# Substitutions in a minibinder against an Enterobacterales recombinase domain-containing protein

The binder covered a surface formed by two helical stretches of its target, a recombinase domain-containing protein from Enterobacterales, and by adjoining loops. Aromatic and aliphatic side chains lay there among glutamates and lysines. All structures and effects described here came from computational prediction, not measurement, and real binding may differ.

Target sequence: MYGKLRNSKTAIFDEKVKPVFEELIEYGFGYSALANALNTKGIPTRWGQHWTIDSVRQTLKRLDLKTL

Starting binder, 89 residues: PTPAERRESRELREWSAGILSQIGEFVARKYLAGELSDADILREAERQVRIINRIYSVADGKDLSPLNKQIVYDRFLAAFEANYARLLQ

Substitutions always refer to the binder. Each mutant was built on, and compared with, the best design so far, termed the working design.

## I55M/D60Q

In binder helix 2, I55 packed against target V20 and K41, and D60 formed a salt bridge with the same lysine. Replacing both was predicted to be severely damaging. No reliable binding mode emerged. Glutamine lacks the charge that complemented K41, and flexible methionine may fit less snugly than isoleucine, but the two effects could not be separated.

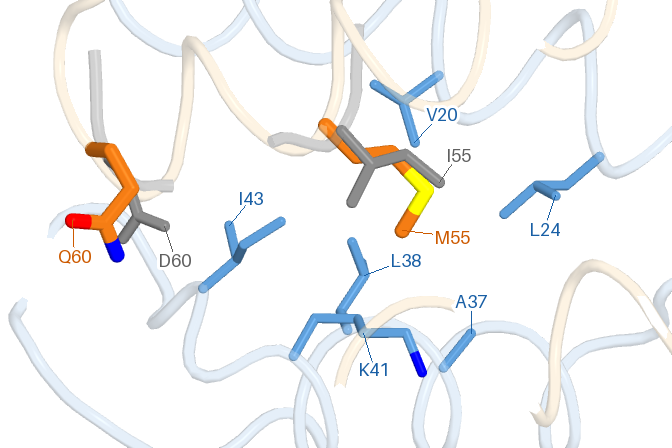
I55M/D60Q near target V20, K41 and I43, with old side chains in gray, new ones in orange and target residues in blue. Dashes in these pictures mark polar contacts in a single prediction; a bond that most other predictions lack is treated as absent in the text.

## W15Y/S57V

W15, in binder helix 1, lay against target T40 and K41 and hydrogen-bonded to T40 and the backbone of A37, while binder S57 had no steady target contact. The pair was predicted to be advantageous and became the working design. Y15 kept the backbone bond and the packing, lost the bond to T40, and now packed on target A37, which binder I19 ceased to touch. V57 made no steady contact. The smaller ring may sit better here, although valine could also have contributed through the binder's fold.

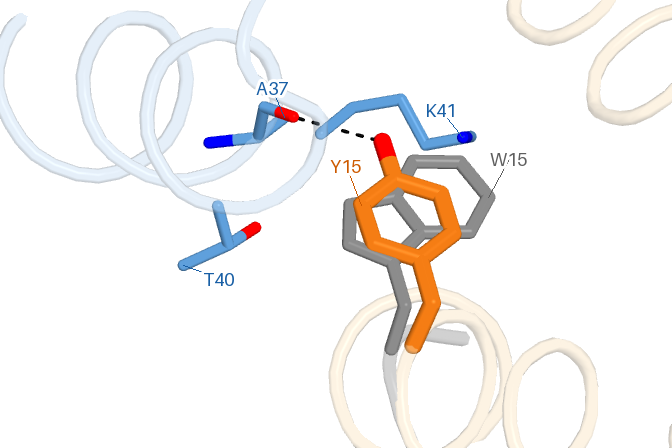
W15Y with target A37, T40 and K41.

## I55V/A59L

Binder I55 rested on target V20 and K41, and binder A59 on target K41 and I43. The prediction for this mutant was strongly harmful, and its position on the target was uncertain. Valine may leave a gap, or leucine may crowd a space suited to a methyl group.

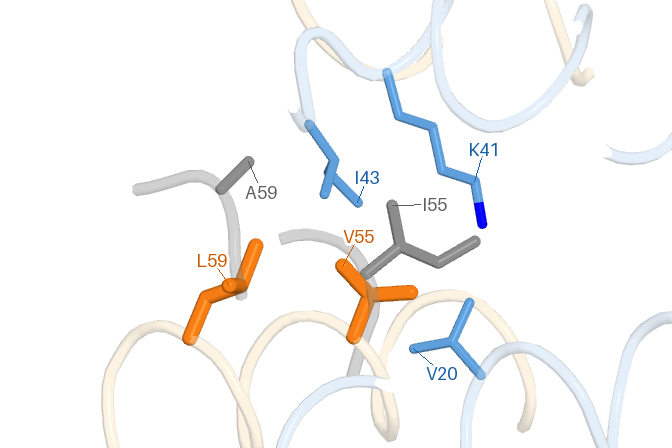
I55V/A59L with target V20, K41 and I43.

## Q22N

Q22, in binder helix 1, packed against target F29. Shortening it by one methylene was predicted to be highly damaging. The binder could no longer be placed with confidence. Since the amide was retained, glutamine's reach toward the ring probably mattered, though asparagine is also a poorer helix former.

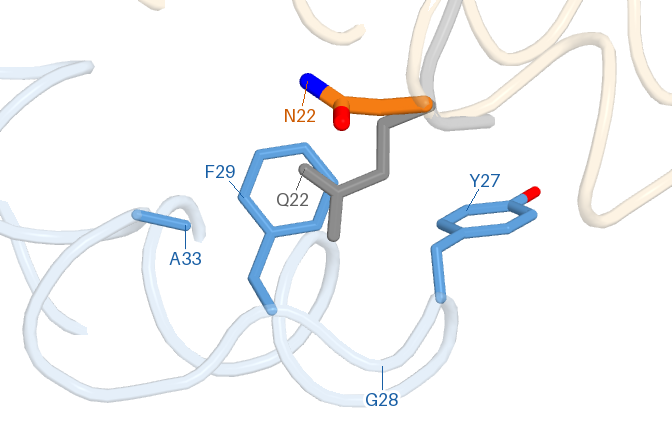
Q22N overlaid on the working design's pose, near target Y27, G28, F29 and A33.

## I23W/A59Q

Binder I23 touched both target rings, Y27 and F29, and binder A59 lay against target K41 and I43. Enlarging both was predicted to be very harmful. No dependable complex was obtained, perhaps because one or both sites lacked room for the added bulk.

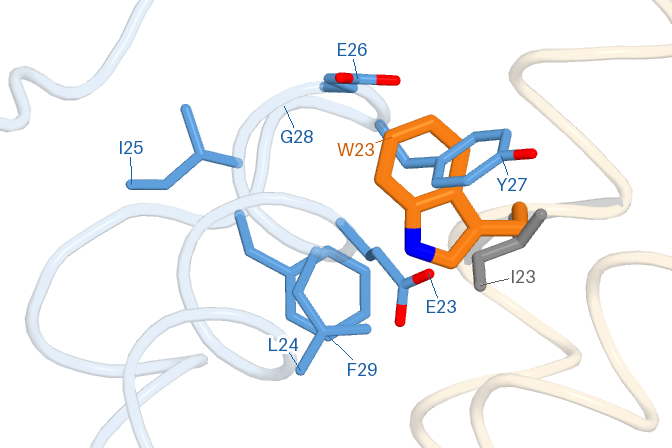
I23W overlaid on the working design's pose, near target L24, Y27 and F29.

## E44L/Y56K

In binder helix 2, E44 packed on and hydrogen-bonded to target Y27, while Y56 packed on target K41. Severe damage was predicted for the combination, which had no well-defined binding mode. Leucine cannot make the side-chain hydrogen bond, and lysine brings like charge toward K41, so either could have been responsible.

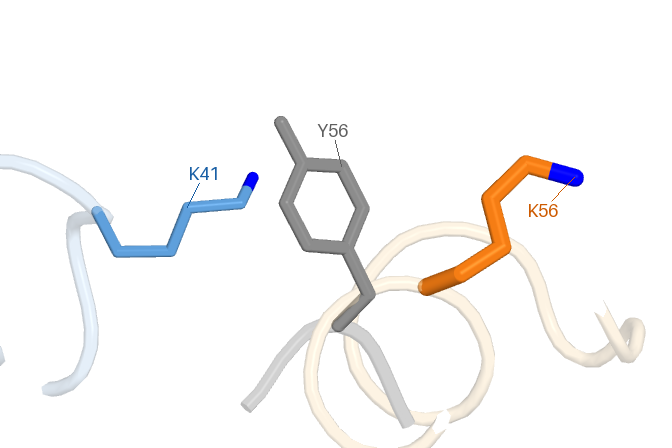
Y56K overlaid on the working design's pose, beside target K41.

## R54H/I55V

Binder R54 lay across target P19 and V20 and formed a salt bridge with target E23, and its neighbour I55 touched target V20 and K41. This mutant was predicted to be strongly damaging. Its placement was unreliable. Histidine, shorter and mostly uncharged, would probably lose the salt bridge, but I55V had already appeared in an unfavorable pair and may have contributed.

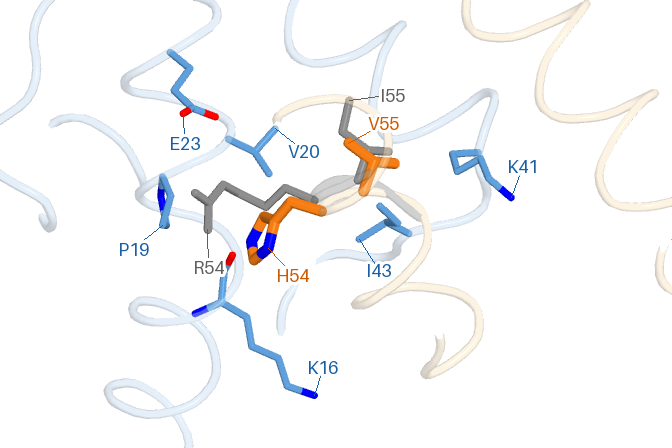
R54H/I55V overlaid on the working design's pose, near target P19, V20, E23 and K41.

## Y56D

The ring of binder Y56 packed against target K41. Aspartate in its place was predicted to be very harmful. D56 did form a salt bridge with K41, and binder I19 regained contact with target A37, but binder Y15 lost its hydrogen bond to the A37 backbone. The extra charge pair apparently could not compensate for the missing ring and bond, possibly because binder D60 already supplied that lysine with an acid.

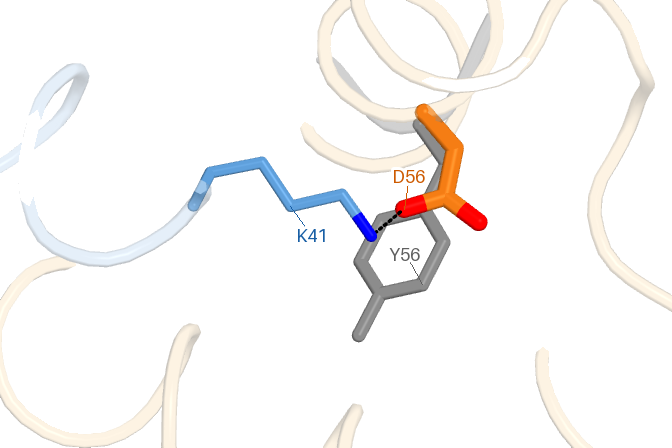
Y56D with target K41.

## F26M/V58L

Binder F26 packed on target Y27, and binder V58 on target K16 and I43. Together the substitutions were predicted to be harmful, though less drastically. M26 touched target E26 as well as Y27, and L58 additionally reached target V17. However, binder V27 lost contact with target Y27, and binder R54 with target V20. The new contacts may have come at the expense of neighbouring packing.

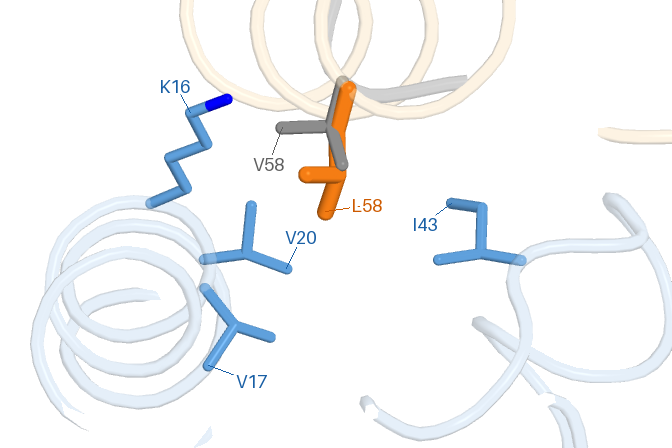
V58L with target K16, V17, V20 and I43.

## Q48M/Y56F

Binder Q48 hydrogen-bonded to target Y27, and binder Y56 lay against target K41. The prediction was that changing both would be damaging. F56 preserved the packing, whereas M48 had no steady target contact. Binder R47 lost its own hydrogen bond to Y27 while gaining a salt bridge with target E23, and binder I19 and R54 came away from target F29 and V20, respectively. Loss of the polar network around Y27 was a plausible cause, although the missing hydroxyl at position 56 was not tested alone.

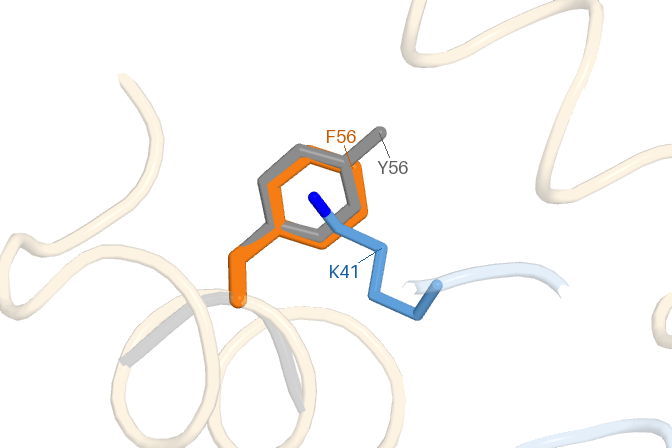
Y56F with target K41.

## Y15W/I23D

Binder Y15 contacted target A37, T40 and K41, and binder I23 packed on target Y27 and F29. Restoring tryptophan while introducing aspartate was predicted to be severely harmful. No credible binding mode remained. Tryptophan had been compatible with the starting complex, so a charge against the two aromatic rings was the likelier cause.

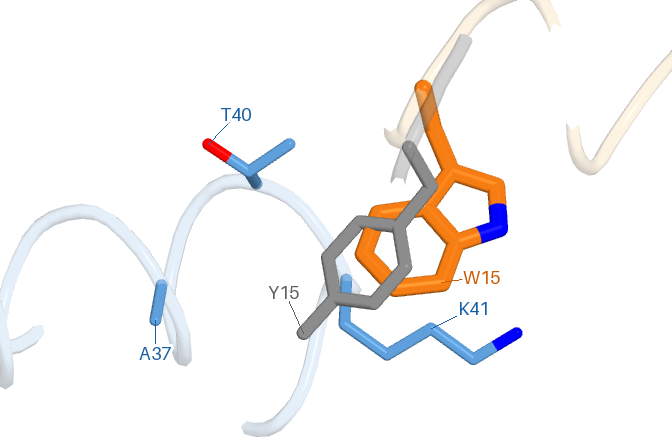
Y15W with target A37, T40 and K41.

## Q22E/E44P

Binder Q22 lay on target F29, and binder E44 both packed on and hydrogen-bonded to target Y27. This pair was predicted to be highly damaging, leaving the binder's position unresolved. Proline removes the bonding group and could distort helix 2, while glutamate puts a charge beside a nonpolar ring. Their contributions were not isolated.

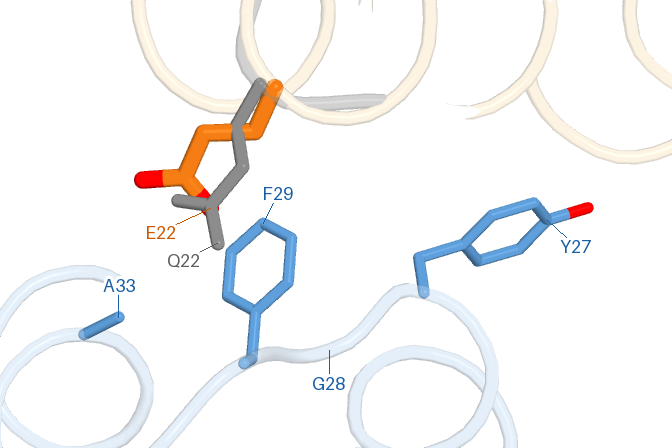
Q22E overlaid on the working design's pose, near target Y27, G28, F29 and A33.

## R13E/L67R

Neither R13 in binder helix 1 nor L67 in helix 3 steadily touched the target. The substitutions were predicted to be helpful and were carried into the working design. The new residues likewise made no steady target contact, so the interface did not explain the gain. An effect on the binder's own fold or surface charge was possible.

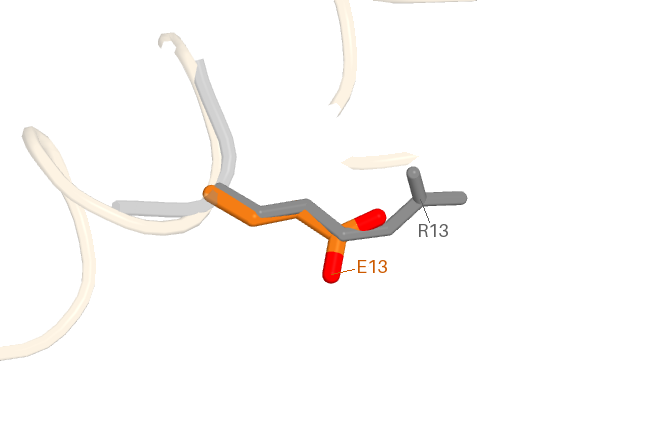
R13E, with no target residue close enough to be drawn.

## F26A

Binder F26 packed against target Y27. Truncation to alanine was predicted to be strongly harmful. A26 scarcely reached the tyrosine, suggesting that this position needed more nonpolar surface than a methyl group provides.

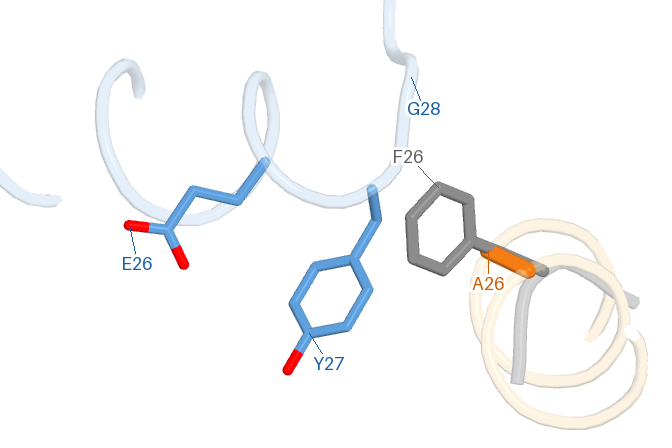
F26A with target E26, Y27 and G28.

## Y56R/V58R

Binder Y56 touched target K41, and binder V58 touched target K16 and I43. Two arginines here were predicted to be very damaging. The complex could not be modelled reliably. Each brought positive charge toward a target lysine, making repulsion a likely contributor.

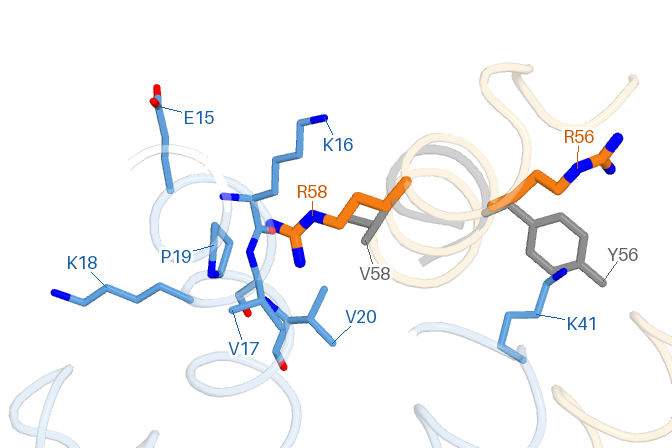
Y56R/V58R overlaid on the working design's pose, near target K16, V20 and K41.

## Y84K

Y84, in binder helix 3, had no steady target contact. Lysine was predicted to be advantageous and joined the working design. K84 also stayed clear of the target, so contacts did not account for the improvement, which may have arisen within the binder.

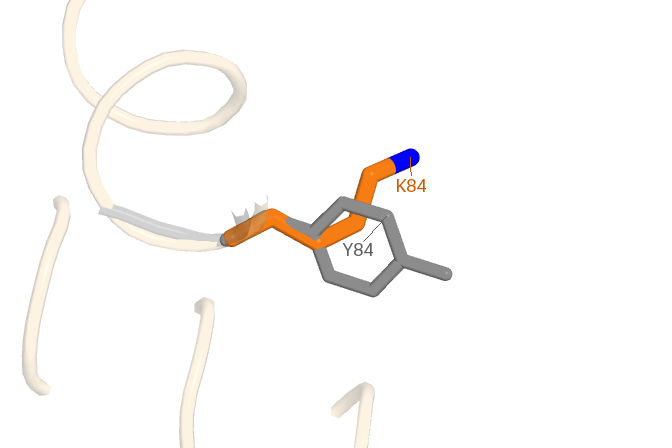
Y84K, with no target residue close enough to be drawn.

## F26V/V58F

Binder F26 rested on target Y27, and binder V58 on target K16 and I43. This exchange was predicted to be tolerated, with essentially no net change, and was not adopted. V26 still packed on Y27, and F58 extended to target F13 and V17 while keeping the earlier contacts. Binder E44 and I51 no longer packed on Y27. Gains at one end of the interface may have offset losses at the other.

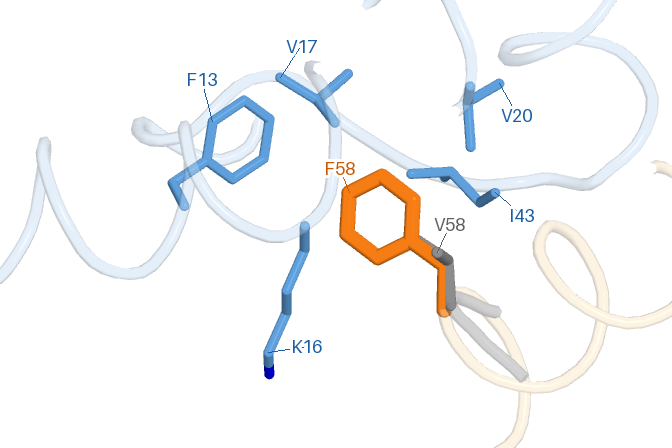
V58F with target F13, K16, V17, V20 and I43.

## The final design

The best design carried R13E/W15Y/S57V/L67R/Y84K. It was predicted to be far better than the start, with a confidently modelled interface. Of these substitutions, only W15Y steadily touched the target.

Final sequence: PTPAERRESRELEEYSAGILSQIGEFVARKYLAGELSDADILREAERQVRIINRIYVVADGKDLSPRNKQIVYDRFLAAFEANKARLLQ

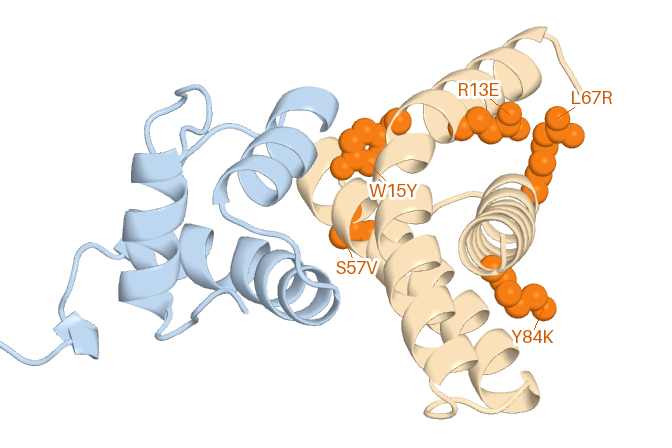
The final complex, with the target in pale blue, the binder in pale orange and side chains differing from the start as orange spheres.

## What the predictions favored

Around target Y27 and F29, the predictions favored nonpolar packing from binder I19, I23, F26, V27 and I51, glutamine at position 22, and hydrogen bonds to Y27 from E44, R47 and Q48. Binder position 26 needed more than alanine, although valine sufficed alongside F58. Binder R47 and R54 complemented target E26 and E23, respectively.

Around target K41, the favored arrangement had aromatic rings at binder positions 15 and 56, isoleucine at 55, alanine at 59 and an acid at 60, with Y15 bonding to the target A37 backbone. Binder position 58 suited valine and accommodated phenylalanine in one pairing.

The clearest changes to avoid, each tested alone, were shortening binder Q22, truncating F26 to alanine and trading Y56 for aspartate. Paired substitutions also argued, less directly, against positive charge near target K16 and K41, and against replacing binder I23, I55 or A59 or the hydrogen-bonding partners of target Y27.